# Designing a minibinder against a Nonomuraea carboxymuconolactone decarboxylase family protein

The target is a carboxymuconolactone decarboxylase family protein from Nonomuraea.

Target sequence: MTSQSARLPLFHIARESYAAMGRLAQTVTQSALRSGIAAEVVHLVKIRVSQVNGCAFCIDMHVIDAQAAGVTAQRTYLLDAWRHSPRFFSEPEQAALGLAEAITLLGADAVDDDVYQRARKHFSEEQAAHLIFVATVMNAWNRLAISARLAPGAHQGRS

Starting binder: SSEDLLDKLSNGQRFYYFQIENHFEDYMEAVARGGDPAEVREALRRFMRAMRSNPEAARAFLAAQ

This is the structural model for those sequences.
């Protein structure tokens, strides 16, 4: 083992749970895409959730994948401030980002009804359900990666 | 090599190593079940995608086979 193994090799020790989590993540992403959610929306949601949770490993992975899929670098730089960058994010993207942030933070208002209804304005019942799962599963990945102290820099995206 | 390539991987690279291993086992299980051809093809696709995610992890995986 390298000297960088400061924490449990979580994904080896809990291999079956990790494998099940991976299959769930794949199902969730594919279901969202099949329901007609744009791939860029899914990418932006995954990055934004990872930014809110401070998961460098996941930010690295999803920014690379988003840019390989055509999201401009400028949009990924502005994503942290999307509320103040309306020219760079479509109305459906803003609605999805707001929903994803609400799911991630779960403050006293939980997922506020105004946020939920904004999402339903742009997404069907089916699409909104899939977005909720995308954001929820991304939160789970963030927690696993942070708990394991996974460092960014290992991801080799695809064009 | 007498030096284990897995031991040289960072913790983040090991994330991909075990992802590759898990997808390989899923693929082998799908084949062994004699499953639906579409299921087998999808399992193979996931394994091959995982192999492309990190070359160092992929090399370590192949060396361990």
């Amino acid at each position: 083992m390298t000297s960088q193994s400061a924490r449990l090799p979580l994904f080896h020790i809990a291999r079956e749970s990790y494998a099940a989590m991976g299959r769930l993540a794949q199902t969730v992403t594919q279901s969202a895409l099949r329901s007609g959610i744009a791939a860029e929306v899914v990418h932006l949601v995954k990055i934004r959730v990872s930014q809110v949770n401070g998961c460098a490993f996941c930010i690295d992975m999803h920014v690379i994948d988003a840019q390989a899929a055509g999201v401009t670098a400028q949009r990924t730089y502005l994503l942290d401030a999307w509320r103040h960058s309306p020219r760079f994010f479509s109305e459906p993207e803003q609605a999805a980002l707001g929903l994803a942030e609400a799911i991630t933070l779960l403050g006293a208002d939980a997922v506020d009804d105004d946020v939920y209804q904004r999402a339903r304005k742009h997404f069907s019942e089916e699409q909104a359900a899939h977005l909720i799962f995308v954001a929820t599963v991304m939160n789970a990945w963030n927690r696993l990666a942070i708990s394991a102290r996974l460092a960014p820099g290992a991801h080799q995206g695809r064009s | 090599s007498s030096e284990d390539l897995l031991d040289k991987l960072s913790n983040g690279q090991r994330f991909y190593y075990f992802q590759i291993e898990n997808h390989f086992e899923d693929y082998m299980e799908a084949v062994a079940r004699g499953g639906d051809p579409a299921e087998v093809r999808e399992a193979l696709r996931r394994f091959m995608r995982a192999m492309r995610s990190n070359p160092e992890a992929a090399r370590a995986f192949l060396a361990a086979q």

Every structure and binding outcome here comes from prediction rather than measurement.

## The second helix and its surroundings

The first mutant carries Asn22Leu in the binder's second helix, and predicted affinity is about unchanged. Asn22 rests against target Ala19, whereas leucine lies against target Gly22 and Arg23. Binder Gln19 gains a backbone hydrogen bond with target Tyr18, but binder Phe15 loses touch with target Leu150. These gains and losses may simply cancel, and the starting design remains the baseline.

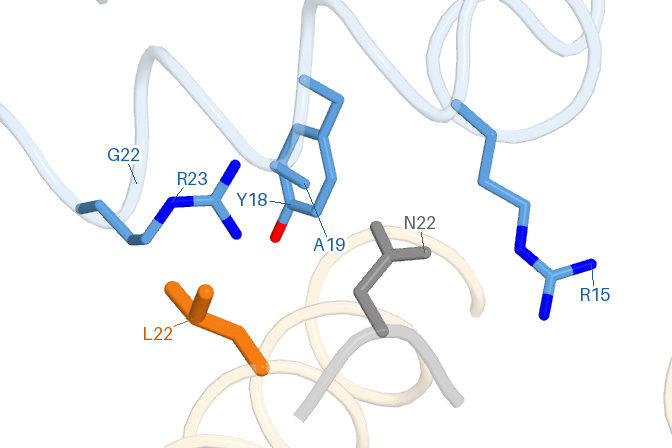
Asn22Leu near target Ala19, Gly22 and Arg23, with the old side chain in gray, the new one in orange and target residues in blue. These views use one predicted model apiece and draw its polar contacts as dashes; the text counts only contacts that most of the models share.

Asn11Val + Arg14Asn + Arg46Ser is computed to be unfavorable and is dropped. In the baseline, Asn11 on the second helix touches target Leu150, Arg46 on the third touches target Gln26, and Arg14 has no steady partner. The model cannot place the mutant confidently, so there are no new contacts to compare and no single swap to blame.

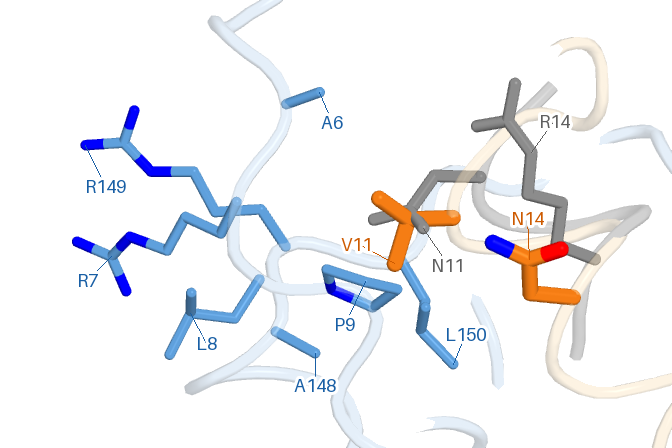
Asn11Val and Arg14Asn beside target Arg7, Leu8, Pro9 and Leu150.

With Leu9Val, the binder is less likely to bind, by the model, and the swap is discarded. Leu9 sits in the loop before the second helix and makes no lasting target contact, yet the mutant has no reliable bound structure. Contacts do not explain this. Perhaps the shorter, β-branched valine gives the binder's own fold less support.

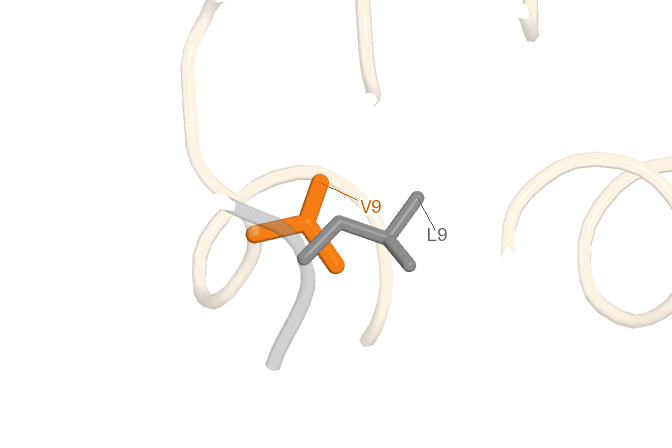
Leu9Val, with no target residue close enough to be drawn.

Predicted affinity is lower for Gly12Ala + Phe15Tyr + Pro55Asp, so the baseline stands. Gly12 only grazes target Phe57, Leu150, Ala151 and Ala154. Phe15 nestles among target Phe11, Tyr18, Phe57, Met61, Trp141 and Leu150, while Pro55, in the fourth helix, touches target Gln156. A hydroxyl could be costly in the largely nonpolar pocket around Phe15, but the mutant's placement is uncertain and the three effects cannot be separated.

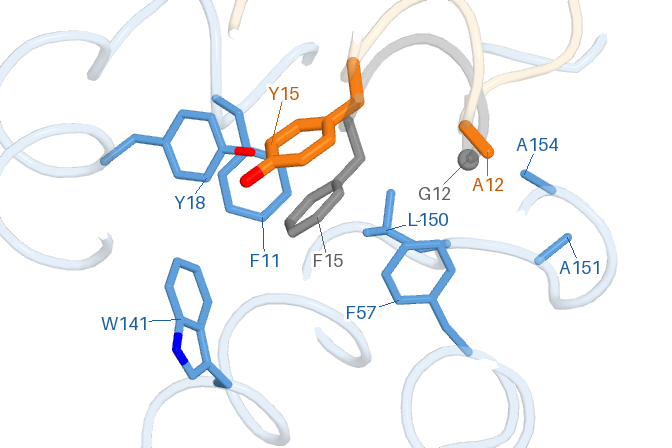
Phe15Tyr and Gly12Ala, with the mutant laid onto the baseline's pose, among target Phe11, Tyr18, Phe57, Trp141 and Leu150.

Asp26Met is predicted to be helpful, and this mutant becomes the baseline. Asp26, farther along the second helix, has no steady target contact, whereas methionine reaches target Arg23 and Gln26. Both are polar at the tip but have carbon stems that a flexible, nonpolar side chain can cover, which probably contributes to the gain. Elsewhere, binder Asn11 and Asn22 gain hydrogen bonds to the backbone of target Leu8 and Ala19, respectively, and binder Arg14 meets target Pro9.

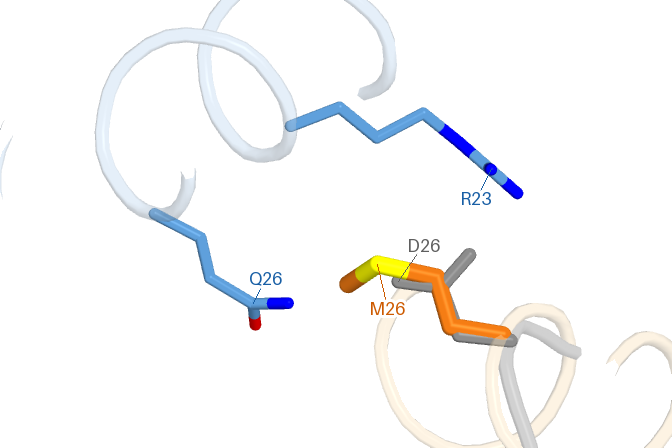
Asp26Met beside target Arg23 and Gln26, with the old binder laid onto the new pose.

Gly12Ser is computed to be favorable and is carried forward. Glycine only brushes target Phe57 and Leu150. Serine sits against Phe57 and forms a hydrogen bond to the backbone of target Ala151, while binder Glu3 gains one to target His12. A small polar side chain seems to suit this spot because it fills a little space and finds a backbone partner.

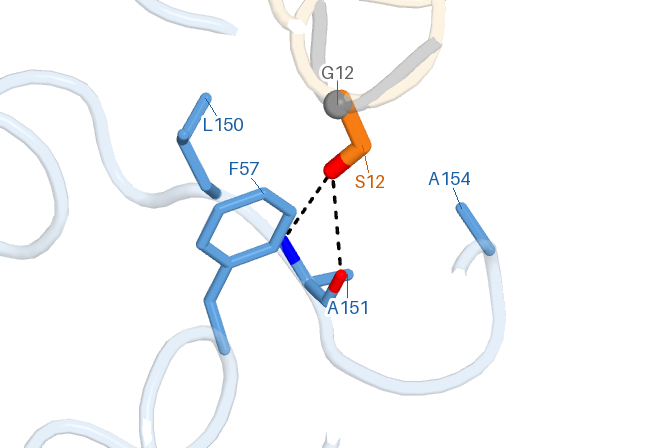
Gly12Ser among target Phe57, Leu150, Ala151 and Ala154.

## The outer edges of the interface

Predicted affinity is higher with Ser2Glu, which joins the baseline. Ser2, in the first helix, has no regular partner on the target, but the longer, negatively charged glutamate forms a salt bridge with target Arg15. The hydrogen bond from binder Glu3 to target His12 disappears, so the new charge pair apparently outweighs it.

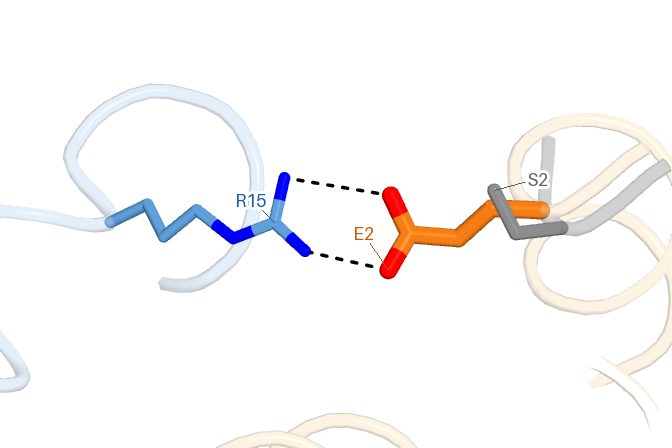
Ser2Glu beside target Arg15.

Met26Tyr is predicted to be very harmful, and methionine stays. Tyrosine retains the contact with target Gln26 but gives up the one with target Arg23. One helical turn away, binder Asn22 loses both its packing and its hydrogen bond with target Ala19, although binder Glu3 regains its bond to target His12. The rigid ring probably cannot follow this surface as methionine does, and may disturb the seating of the helix.

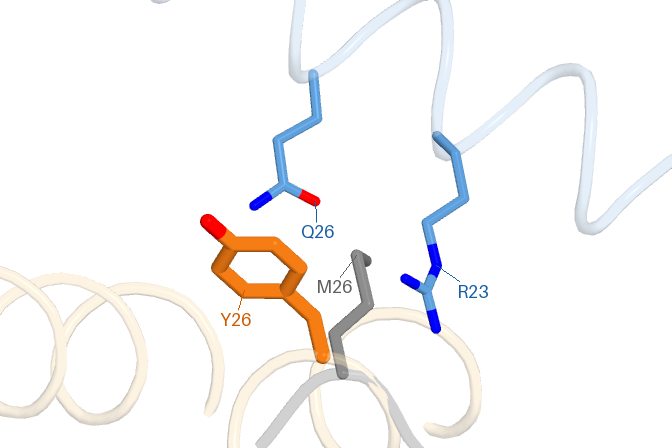
Met26Tyr beside target Arg23 and Gln26.

Asn11Leu is predicted to be harmless but brings no clear gain, so it is not adopted. Asn11 now forms hydrogen bonds to the backbone of target Arg7 and Leu8. Leucine exchanges these for a nonpolar contact with target Pro9, which binder Arg14 stops touching. This target loop appears to accept either kind of side chain.

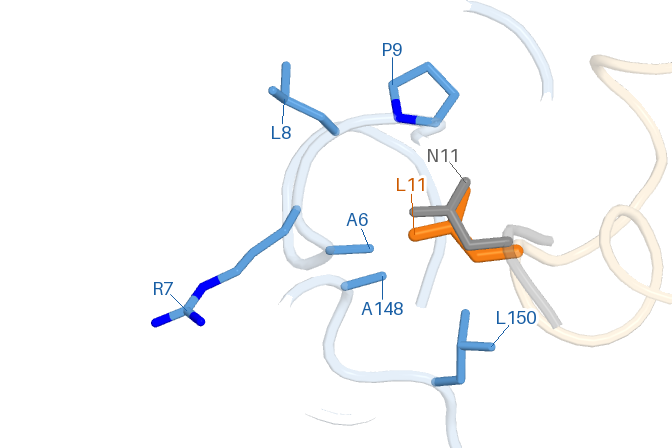
Asn11Leu along the target loop containing Arg7, Leu8 and Pro9.

## The aromatic pocket and the flanking helices

The mutant Phe15Ile + Asn54Ile + Pro55Ile is far less likely to bind, by the model, and is set aside. It alters the ring in the target's aromatic pocket, the loop asparagine that bonds to the backbone of target Ala154, and the proline against target Gln156. Isoleucine offers neither a flat ring nor a side-chain hydrogen bond. No dependable bound structure emerges, and any or all of the swaps could be responsible.

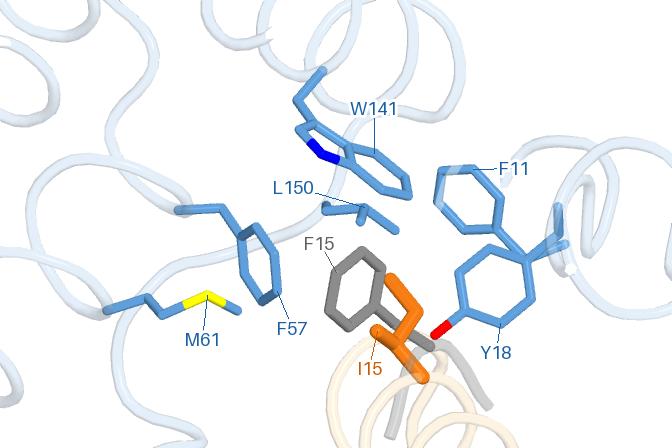
Phe15Ile among target Phe11, Tyr18, Phe57, Met61, Trp141 and Leu150.

Asn22Leu + Ser53Gln is computed to be favorable, and both swaps enter the baseline. Leu22 gives up asparagine's hydrogen bonds to target Ala19 and Arg23 but spreads across target Ala19, Gly22 and Arg23. Gln53, in the third helix, keeps the backbone-to-backbone hydrogen bond with target Gln156 and adds contact with target His155. Binder Gln19 also gains packing and a hydrogen bond with target Tyr18, and binder Glu25 forms a salt bridge with target Arg23. Asn22Leu alone was neutral in the starting design, so the benefit may come from Gln53, from the pair, or from the changed background.

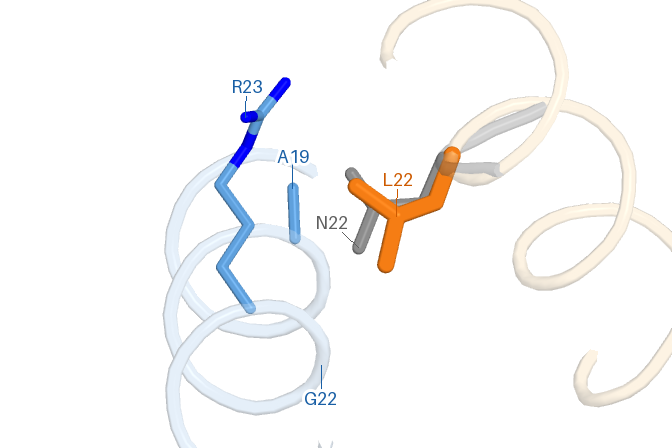
Asn22Leu beside target Ala19, Gly22 and Arg23.

Predicted affinity is much lower for Phe15Tyr + Phe18Val + Arg46Thr, and none of these swaps is kept. Tyr15 stays in the pocket but loses target Trp141. Phe18 covers target Phe11, His12, Arg15 and Tyr18, whereas valine reaches only His12 and Tyr18. Arg46 lies against target Gln26 and Gln30 and forms a hydrogen bond to the latter, while threonine just skims Gln26. Binder Gln19 also stops packing against target Tyr18. The overall thinning of the interface plausibly explains the drop, though each swap's share is unknown.

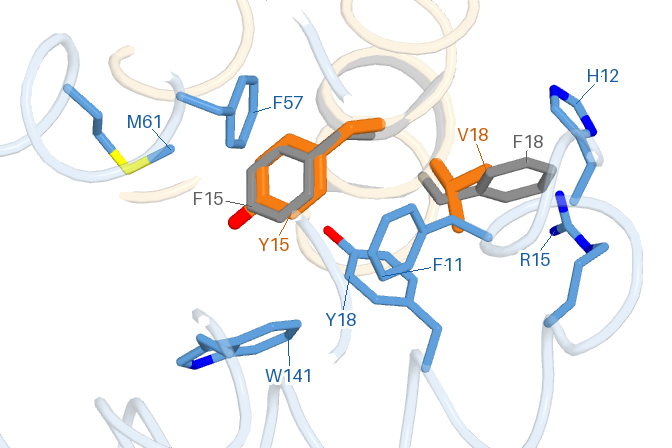
Phe15Tyr and Phe18Val near target Phe11, His12, Arg15, Tyr18 and Trp141.

Tyr16Val is predicted to be harmful and is not retained. From the second helix, Tyr16 spans target Phe57, Met61, Ala154 and His155, and forms a hydrogen bond to His155. Valine keeps only a contact with His155, without the bond. The position seems to need a large side chain to bridge these two stretches of the target.

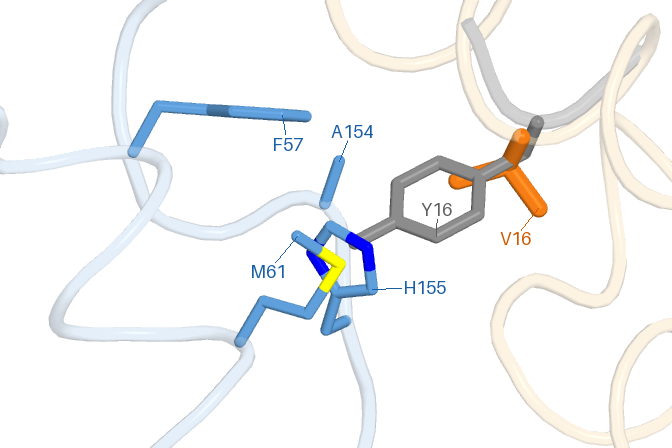
Tyr16Val near target Phe57, Met61, Ala154 and His155.

Asn11Gln + Phe15Tyr + Tyr16Phe is computed to be unfavorable, leaving the baseline in place. Gln11 preserves the hydrogen bonds to the backbone of target Arg7 and Leu8, and Tyr15 keeps all of phenylalanine's neighbors, this time including target Trp141. Phe16 packs as tyrosine does but cannot bond to target His155, and binder Arg14 loses target Pro9. In effect, a hydroxyl is removed where it has a partner and added where it gains none. That may be the cost, but no swap is isolated.

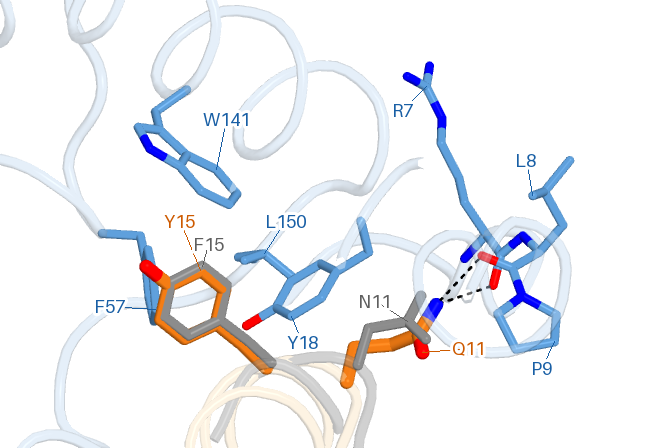
Phe15Tyr and Asn11Gln, with target Arg7, Leu8, Pro9, Tyr18, Phe57 and Trp141.

## The margins of the binding face

Met51Leu leaves predicted affinity about the same, and the baseline keeps methionine. Neither side chain makes steady target contact from this position in the third helix. Exchanging one nonpolar residue for another of similar size presumably changes little that the target encounters.

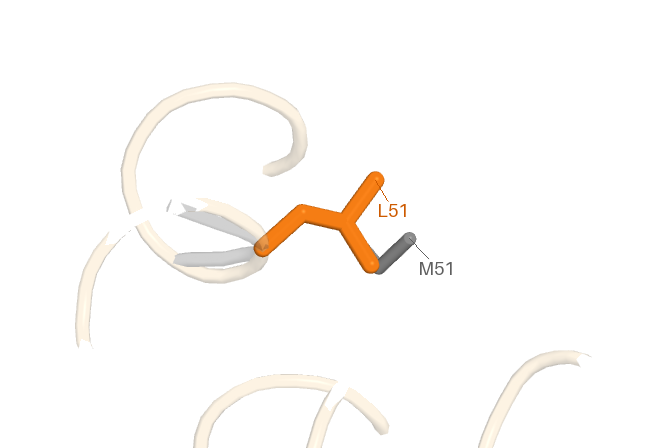
Met51Leu, with no target residue near enough to show.

Asn11Leu + Arg14Gln + His23Gln makes the binder more likely to bind, by the model, and gives a new baseline. Leu11 replaces hydrogen bonds to the target backbone with packing along target Arg7, Leu8 and Pro9. Arg14 rests on Pro9, whereas Gln14 only grazes target Pro9 and His12. His23 hardly reaches target Gln26, but Gln23 forms a hydrogen bond to it. Binder Gln19 loses its packing against target Tyr18. Asn11Leu was neutral alone in an earlier baseline, so the shorter Gln14 may leave it more room, or Gln23 may supply the gain. The credit belongs to the group.

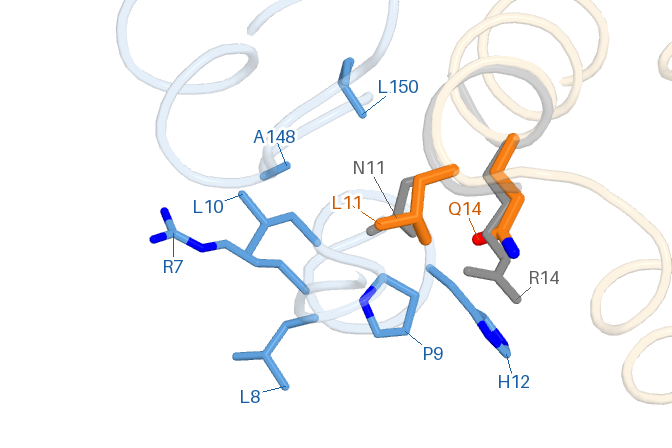
Asn11Leu and Arg14Gln near target Arg7, Leu8, Pro9 and His12.

Glu56Lys is computed to be about neutral and is not taken up. Neither glutamate nor lysine has a steady target partner from this spot in the fourth helix, which may be why reversing the charge matters so little. Binder Arg52 gains a hydrogen bond to the backbone of target Ser159, without clear predicted benefit.

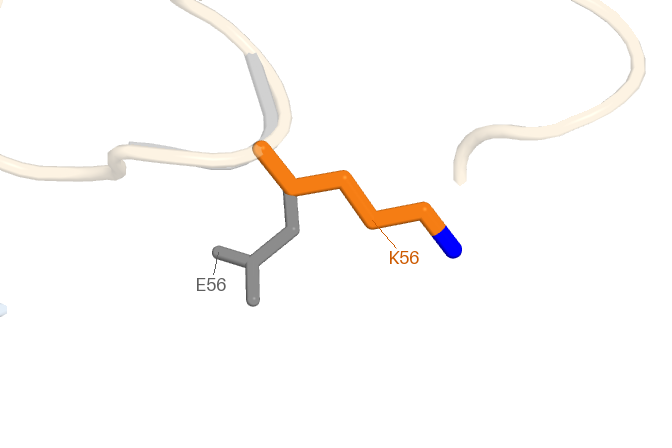
Glu56Lys, with no target residue within drawing range.

With Ser12Asn, predicted affinity is lower, and serine is retained. Asparagine keeps the hydrogen bond to the backbone of target Ala151, but lies against target Leu150 and Ala151 instead of Phe57. Binder Tyr16 also loses target Ala154. The hydrogen bond is evidently not the whole story, and the larger side chain may crowd a space that serine fits.

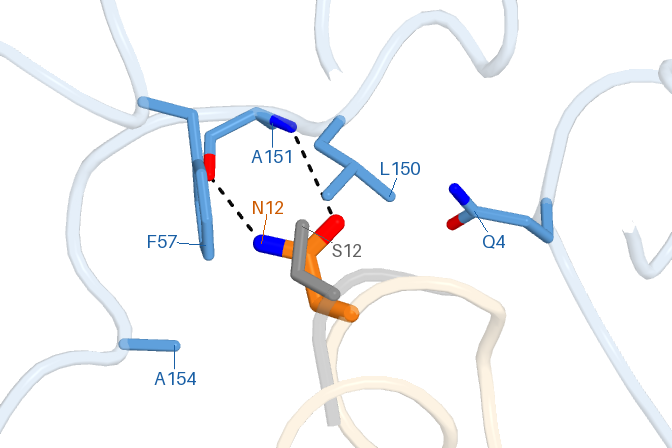
Ser12Asn among target Phe57, Leu150, Ala151 and Ala154.

## The interface as a whole

The best design carries Ser2Glu + Asn11Leu + Gly12Ser + Arg14Gln + Asn22Leu + His23Gln + Asp26Met + Ser53Gln. Its predicted affinity is far higher than that of the starting design, and its interface is modelled with confidence.

Final binder: SEEDLLDKLSLSQQFYYFQIELQFEMYMEAVARGGDPAEVREALRRFMRAMRQNPEAARAFLAAQ

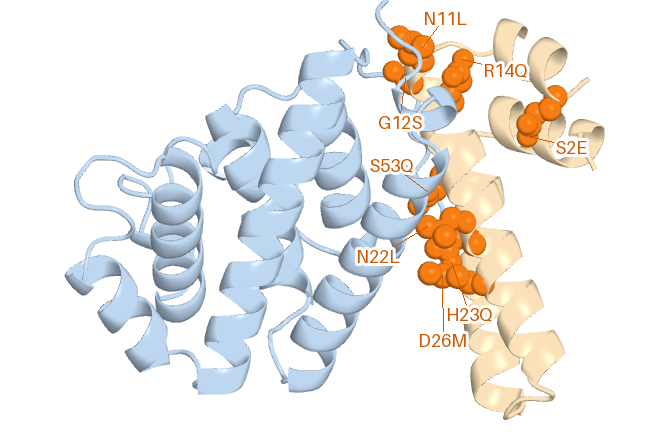
The whole final complex, with the target in pale blue, the binder in pale orange and side chains that differ from the start as orange spheres.

The predictions favor a binder whose second helix presents an aromatic core. Phe15 fills the pocket around target Phe57, Met61 and Trp141, Tyr16 reaches across to target His155, and Phe18 covers target Phe11, His12 and Tyr18. Every mutant that alters these rings fares worse, although only Tyr16Val is tested alone.

Around that core, the model prefers a small hydrogen-bonding serine at binder position 12, a flexible nonpolar methionine at 26, and a glutamate at 2 facing target Arg15. Each is supported by a single swap. Leucines at 11 and 22 and glutamines at 14, 23 and 53 are favored only as parts of combinations.

The modelled interface also pairs binder Glu21 with target Arg15, binder Glu25 and Glu29 with target Arg23, and binder Arg49 with target Asp65, though these binder positions are untested. Binder Arg46 lies along target Gln26 and Gln30, and binder Gln53, Asn54 and Pro55 hold the target's tail from Ala154 to Gln156.

The predictions argue against shrinking Tyr16, enlarging Ser12 to asparagine, placing tyrosine at 26 or replacing Leu9 with valine, even though Leu9 has no steady target contact. They also suggest caution with tyrosine or isoleucine at 15, and they offer little reward for the swaps tried at 51 and 56.